# Side-chain swaps in a minibinder for biotin carboxyl carrier protein

A surface that mixes greasy patches with charged groups poses a chemical dilemma: a binder must cover the hydrocarbon without stripping water from charges that it cannot pair. The target here, the biotin carboxyl carrier protein of acetyl-CoA carboxylase from Eubacteriales, presented such a site, with a nonpolar helix face, strands of mixed character and acidic loops.

Target sequence: MKFEQLVELIQTVSSSNLGEFKYEEGDFKISLKKEKGEVRLAEQSESVSDRVSEQPQDSSEKKSGKVIKSPLVGTFYASPAEDADPFVQVGEQVQKGKILAIVEAMKLMNEIESEFDGTIEEILVENGAPVEYGQPLFIVR

Starting binder, a helical protein of 64 residues: SSEAEAILAAMSREDLEFILEILMRIWRRLRRQYRRSGLKSEELKREIIETFDLVMAATRLLQQ

Modelled complex:
């Protein structure tokens, strides 16, 4: 299905009197539901409790790098496809706002932007790996 | 790219949320097909990247 056809389909369904539309093609399913009022964002019921884990005896003083952490639980991607060029590489100069990676949740994508100007010193997570809230992803020096 | 971004920008917020969910499902399906092909299909790789760009464009619009 081409992008323009998808847009036309969604706009047609959205402007209609239909309360629900379903489309299936093989193992691919699409469901569009009109909820009166608003569409509620999916709330991930994760362990959001503030459990204070004592950090291991890593000396926080030995590395002077600035750490960029995941803002949510999901799957880390350093590139848009398995063997595509990554968004950034170790040694690359970046500025605040440079996209370094994405973290994919069930219904959301989150761009991981650099919070600092500097050089990518290390990429701590591999493409396709799961990540936790607050998990270090990049070190910028 | 800019043409698709203009189309997305003209959509209602409700429609943007729907198309984002669909685009993410398509992106996951294409990546699954690409892995099954042994990462050998240039057409699937191109479609994955194009779909990814659309996902990100819709995401940015919803964050405005």
């Amino acid at each position: 299905m081409k992008f323009e056809q998808l847009v036309e389909l969604i706009q047609t369904v959205s402007s209609s009197n239909l309360g629900e539309f379903k489309y299936e093609e093989g193992d691919f399913k699409i469901s569009l539901k009109k909820e009166k009022g608003e569409v509620r964002l999916a709330e991930q019921s994760e362990s959001v409790s503030d459990r204070v884990s004592e950090q291991p005896q890593d000396s926080s003083e030995k590395k002077s790098g600035k750490v960029i952490k995941s803002p949510l639980v999901g799957t880390f991607y350093a590139s848009p496809a398995e063997d595509a060029d990554p968004f950034v590489q170790v040694g690359e100069q970046v500025q605040k706002g440079k996209i370094l990676a994405i973290v994919e949740a069930m219904k959301l994508m989150n761009e991981i932007e650099s919070e600092f100007d500097g050089t990518i010193e290390e990429i701590l997570v591999e493409n396709g790996a799961p990540v936790e809230y607050g998990q270090p992803l990049f070190i910028v020096r | 790219s800019s043409e698709a971004e203009a189309i997305l920008a003209a959509m209602s917020r409700e429609d943007l949320e729907f198309i984002l969910e669909i685009l993410m499902r398509i992106w996951r399906r294409l990546r699954r097909q690409y892995r099954r092909s042994g990462l050998k299909s240039e057409e699937l790789k191109r479609e994955i990247i194009e779909t990814f760009d659309l996902v990100m464009a819709a995401t940015r619009l919803l964050q405005q």

All structures and outcomes were computed rather than measured, with each effect judged by comparing predicted interfaces. In each trial, a script made swaps in the best design so far, called the incumbent. Because swaps came in groups, explanations for any single one are inferences.

## Trial 1: F18V and Y34R

With F18V and Y34R, the design scored above the starting binder and became the incumbent. Both positions lay in the binder's second helix. The smaller valine kept the contact with target I10 but exchanged L32 for V39. At position 34, tyrosine's hydrogen bond to target D83 gave way to a salt bridge. Pairing a cation with that acidic loop plausibly helped, though valine may have contributed.

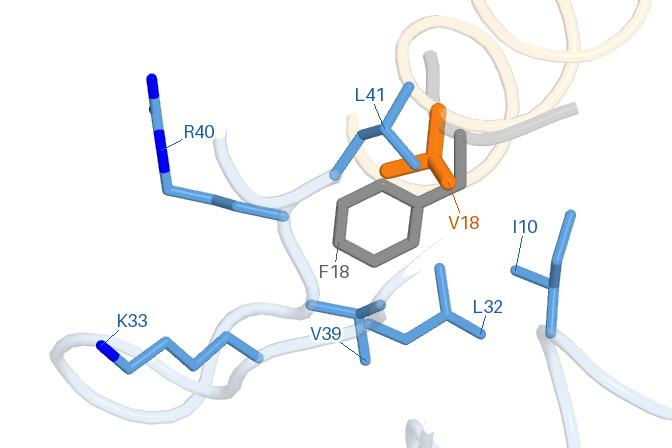
F18V near target I10, L32 and V39, with the old side chain gray, the new one orange and target residues blue. In every panel, a dashed line is a polar contact in that particular model; the text counts only contacts that most of the models share.

## Trial 2: V18I and R28H

V18I and R28H together were expected to enhance affinity, and both were carried forward. Isoleucine stayed against target I10 and let go of V39. Farther along the second helix, arginine had formed a salt bridge with target E104 and hydrogen bonds to the backbone of A105 and M106. Histidine instead lay against E104 and hydrogen-bonded to it. Binder M24 also reached target E104, and binder T59 met target M109, so the compact ring may have let its neighbours settle more snugly.

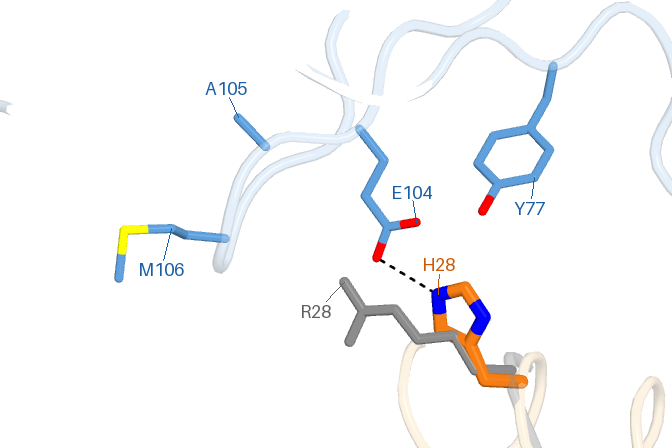
R28H beside target Y77, E104, A105 and M106.

## Trial 3: E21Q and R34L

Swapping in E21Q and R34L left the prediction about level, so the incumbent stayed. Glutamine, in the second helix, kept glutamate's contact with target K107, added a hydrogen bond to its backbone and reached L41. Leucine gave up the salt bridge to target D83 and only grazed E82. Either gain and loss cancelled, or neither mattered much.

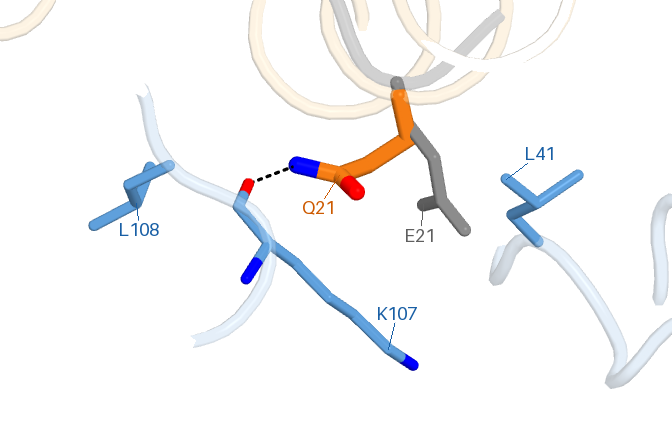
E21Q with target L41, K107 and L108.

## Trial 4: I18H and L20V

The I18H and L20V variant scored about the same as the incumbent and was set aside. Histidine preserved the contact with target I10 and added L32. Binder position 20 merely brushed target K107 as either leucine or valine. Both second-helix positions seemed to allow some variety.

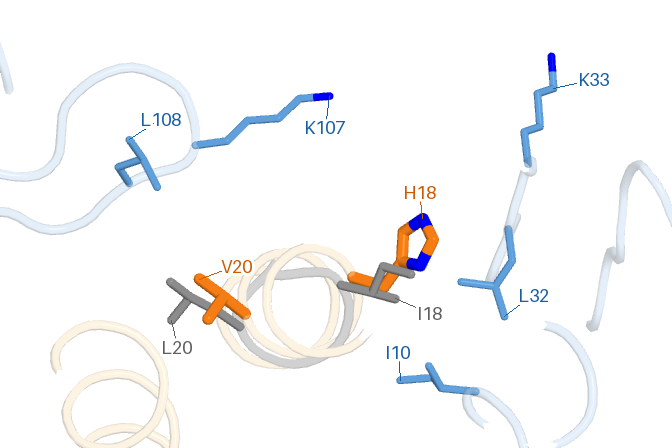
I18H and L20V among target I10, L32, K107 and L108.

## Trial 5: K45Q and M56N

K45Q with M56N gave a far poorer predicted binder and was discarded. In the incumbent's third helix, K45 had rested against target D83 and A84, and M56 against target I102 and E111. The variant could not be placed reliably, so its contacts were unknown. Removing a positive charge near an acidic loop could have been costly, as could putting a short polar amide against isoleucine.

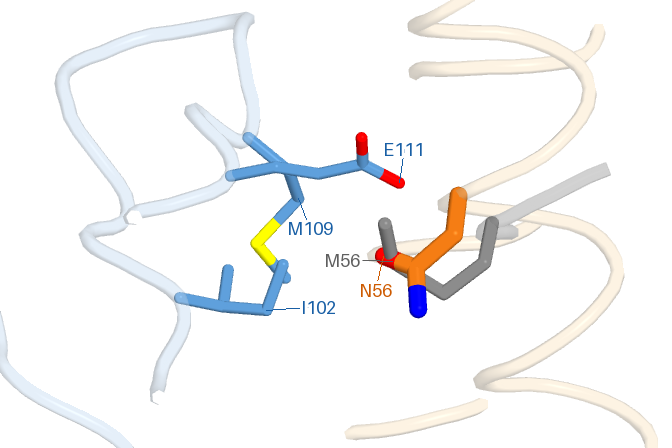
M56N and target I102, M109 and E111.

## Trial 6: I7E and L23F

I7E and L23F made no clear difference to the prediction, and neither was kept. In the first helix, glutamate retained isoleucine's contact with target F3 but lost V7. In the second, leucine had hardly reached target L6, whereas phenylalanine lay against both F3 and L6. Binder I19 meanwhile lost target F3, so nonpolar contact was perhaps just redistributed.

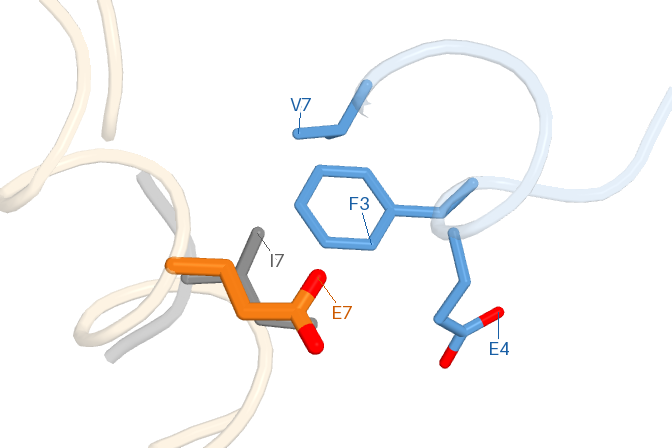
I7E facing target F3, E4 and V7.

## Trial 7: A4I and H28I

The pair A4I and H28I came out far behind in the prediction and was dropped. Position 4, in the first helix, touched target F3 before and after. Isoleucine at 28 still lay against target E104 but could not hydrogen-bond to it. The binder shifted, and its I7 and I19 lost target F3. Covering a carboxylate with hydrocarbon is generally unfavourable, although extra bulk at position 4 could also have disturbed the fit.

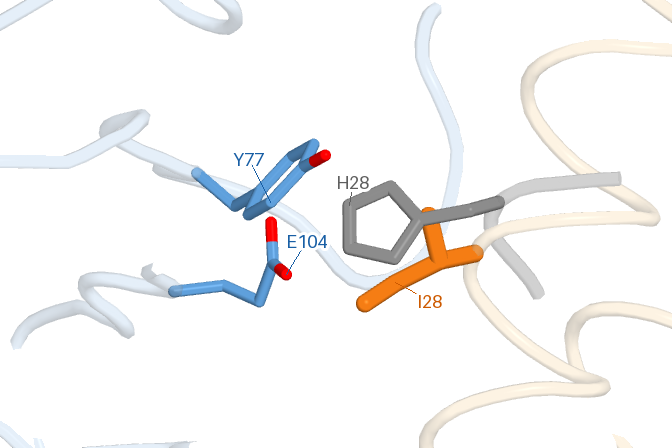
H28I next to target Y77 and E104.

## Trial 8: M11Y and M24A

M11Y and M24A were expected to reduce affinity, so the incumbent stood. In the loop after the first helix, tyrosine traded methionine's contact with target V7 for I10, Q11 and S14, while binder A4 and L8 lost target F3. In the second helix, M24 had spanned target E104, K107, L108 and M109, a patch that alanine scarcely reached. An unfilled space there and a loosened first helix were both plausible costs.

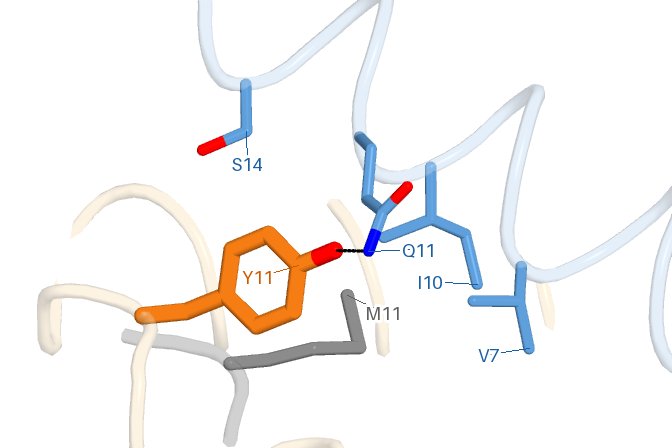
M11Y alongside target V7, I10, Q11 and S14.

## Trial 9: I7Q and L54M

With I7Q and L54M, predicted affinity was essentially unchanged, and the incumbent remained. Glutamine, like glutamate earlier, held target F3 and lost V7, suggesting that binder position 7 could spare the latter contact. In the third helix, methionine took over leucine's place against target F3, one nonpolar chain for another.

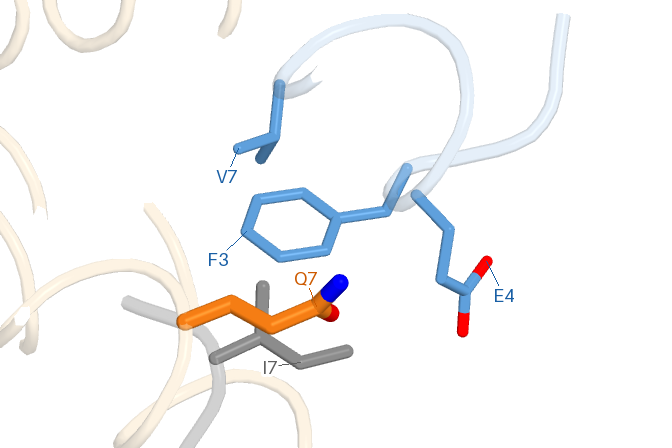
I7Q near target F3, E4 and V7.

## Trial 10: R29Y and R34T

R29Y combined with R34T scored below the incumbent and was not retained. These second-helix arginines had formed salt bridges with target D27 and D83, respectively. Tyrosine still touched target F28 and offered D27 a neutral hydrogen bond, while threonine found no lasting partner. Since losing R34 had been tolerated in trial 3, suspicion fell on position 29, or on removing both charges at once.

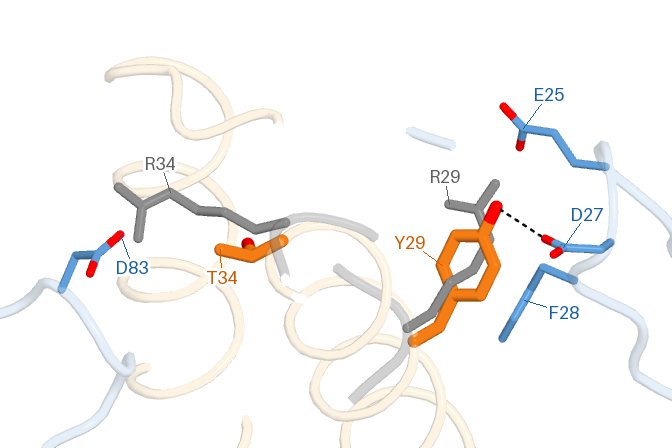
R29Y and R34T with target D27, F28 and D83.

## Trial 11: L8A and M24N

L8A and M24N produced a poorer predicted binder, which was rejected. Alanine lost the first-helix leucine's contact with target F3. Asparagine hydrogen-bonded to target E104 and the backbone of K107, but gave up methionine's broad coverage, including L108 and M109. The binder also moved on the target. The new hydrogen bonds apparently did not repay the nonpolar contact lost at the two sites.

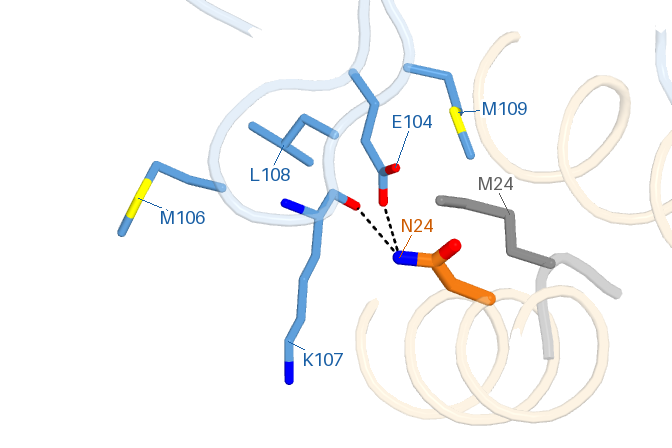
M24N among target E104, K107, L108 and M109.

## Trial 12: L23Y and R31S

The design carrying L23Y and R31S came out ahead in the prediction and became the incumbent. Tyrosine lay against target F3 and L6, where leucine had only skimmed L6. Serine, also in the second helix, abandoned arginine's contact with target Y77. Fuller coverage of the target helix may have helped, but phenylalanine had made the same contacts in trial 6 without a net gain. The contacts alone did not explain the difference.

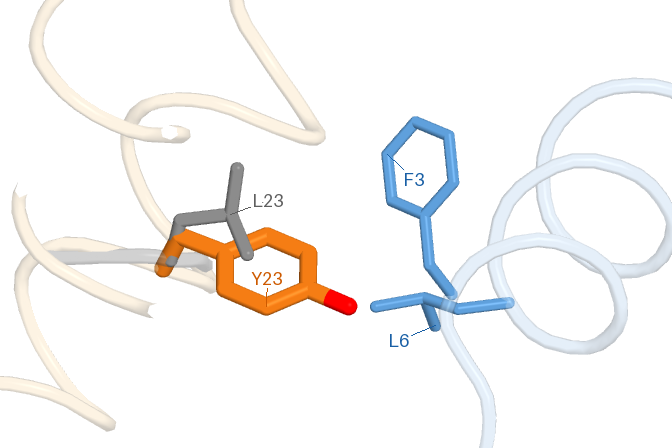
L23Y beside target F3 and L6.

## Trial 13: L8K and R29K

Introducing L8K and R29K was expected to reduce affinity, and neither swap survived. Lysine at 8 still touched target F3, although binder A4 no longer did. Lysine at 29 stayed against target F28 but lost the salt bridge to D27. Keeping the charge had not kept the interaction, perhaps because lysine lacks arginine's reach and broad hydrogen-bonding tip.

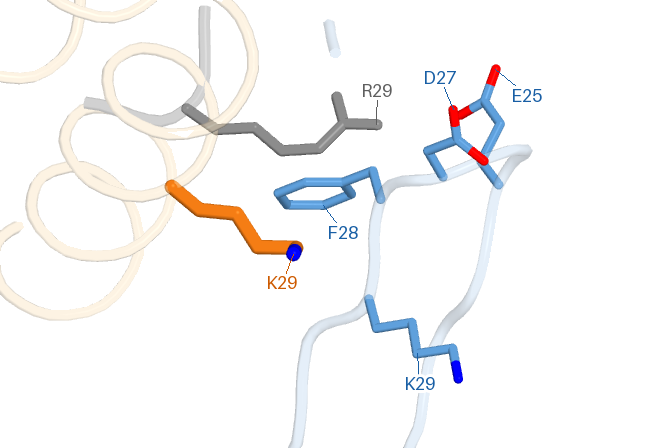
R29K near target E25, D27, F28 and K29.

## Trial 14: M24R, L39Y and L54I

M24R, L39Y and L54I yielded a better predicted binder, and all three were adopted. Arginine kept methionine's contacts with target K107 and M109 while forming a salt bridge to E104 and a hydrogen bond to the K107 backbone. Unlike alanine or asparagine, it offered both a long hydrocarbon stem and a charged tip.

In the binder's second loop, leucine had simply touched target E82; tyrosine also hydrogen-bonded to it and reached D83. Position 54 remained against target F3. The added polar pairings probably outweighed the loss of binder K45's salt bridge to target D83, but no swap was tested alone.

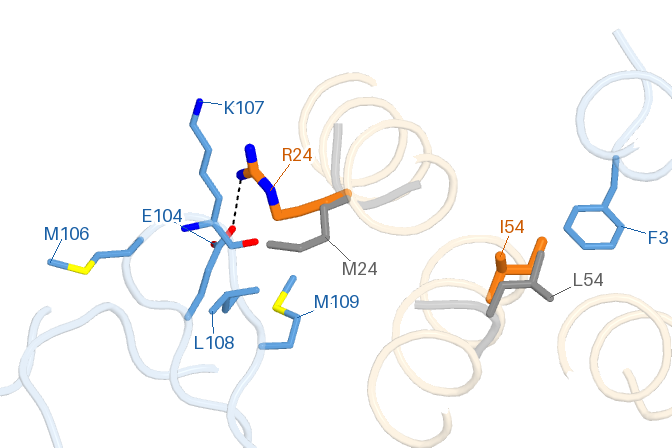
M24R and L54I with target F3, E104, K107 and M109.

## Trial 15: E21D and M56L

E21D plus M56L came out behind in the prediction, leaving the incumbent in place. Aspartate touched target L41, whereas glutamate had grazed K107. Leucine kept target E111 but exchanged I102 and M109 for I99. Methionine's flexible, unbranched chain may have suited this strand surface better than leucine or the earlier asparagine.

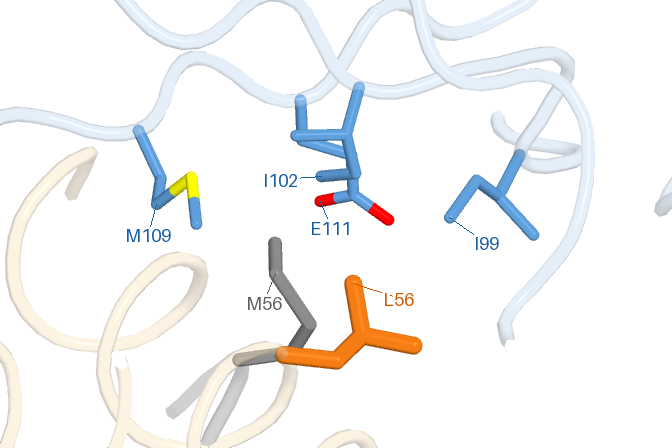
M56L against target I99, I102, M109 and E111.

## Trial 16: E14G and W27F

With E14G and W27F, both in the second helix, the design scored far below the incumbent and was discarded. Position 14 had no persistent target partner in either form. Tryptophan had touched target Y77 and M109 and hydrogen-bonded to the backbone of P80. Phenylalanine, smaller and lacking the ring NH, kept only M109. That loss was a likely cause, though glycine may also have destabilized the helix.

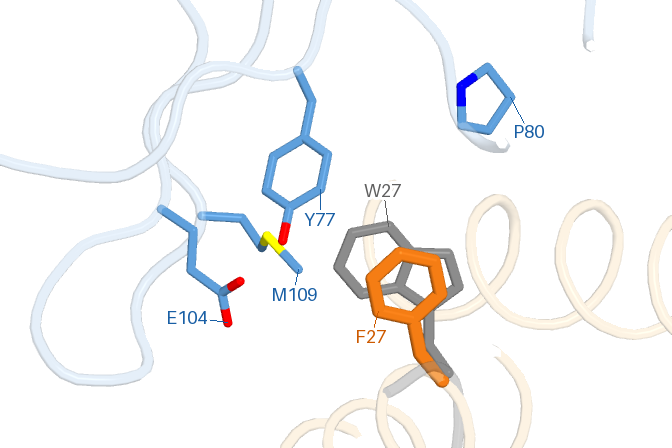
W27F amid target Y77, P80, E104 and M109.

## The resulting design

The best design was the incumbent from trial 14, which scored far above the start. It carried F18I (by way of valine), L23Y, M24R, R28H, R31S, Y34R, L39Y and L54I.

Final sequence: SSEAEAILAAMSREDLEIILEIYRRIWHRLSRQRRRSGYKSEELKREIIETFDIVMAATRLLQQ

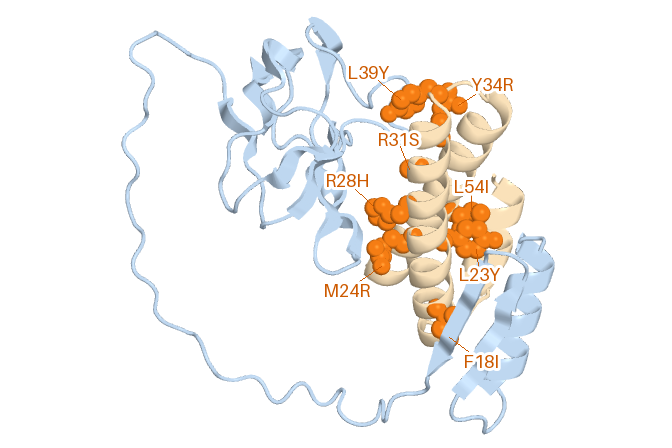
The whole final complex, with the target pale blue, the binder pale orange and side chains that differ from the start as orange spheres.

## What this target wants from a binder

Against the target helix bearing F3, L6, V7 and I10, the predictions favored a nonpolar face, supplied by binder A4, L8, M11, I18, I19, I22, Y23 and I54. Binder positions 7, 18 and 54 accepted some variety.

Around target Y77, P80, I102 and M109, they favored tryptophan at binder position 27, combining a broad ring with a hydrogen-bond donor, and flexible methionine at 56. Binder F52 also covered this region but was never varied.

For the target's acids, the preferred designs supplied cations or hydrogen-bond donors: binder R24 and H28 for target E104, binder R29 for target D27, and binder R34, R35, Y39 and K45 for the loop holding target E82 and D83. Of these, R34 appeared replaceable in one pairing.

With the caution that swaps were always judged in groups, the predictions argued against short side chains at binder position 24, pure hydrocarbon at 28, a smaller ring at 27, and replacing L8, R29 or M56. Overall, they favored side chains that satisfied the target's polar groups while keeping its nonpolar surface covered.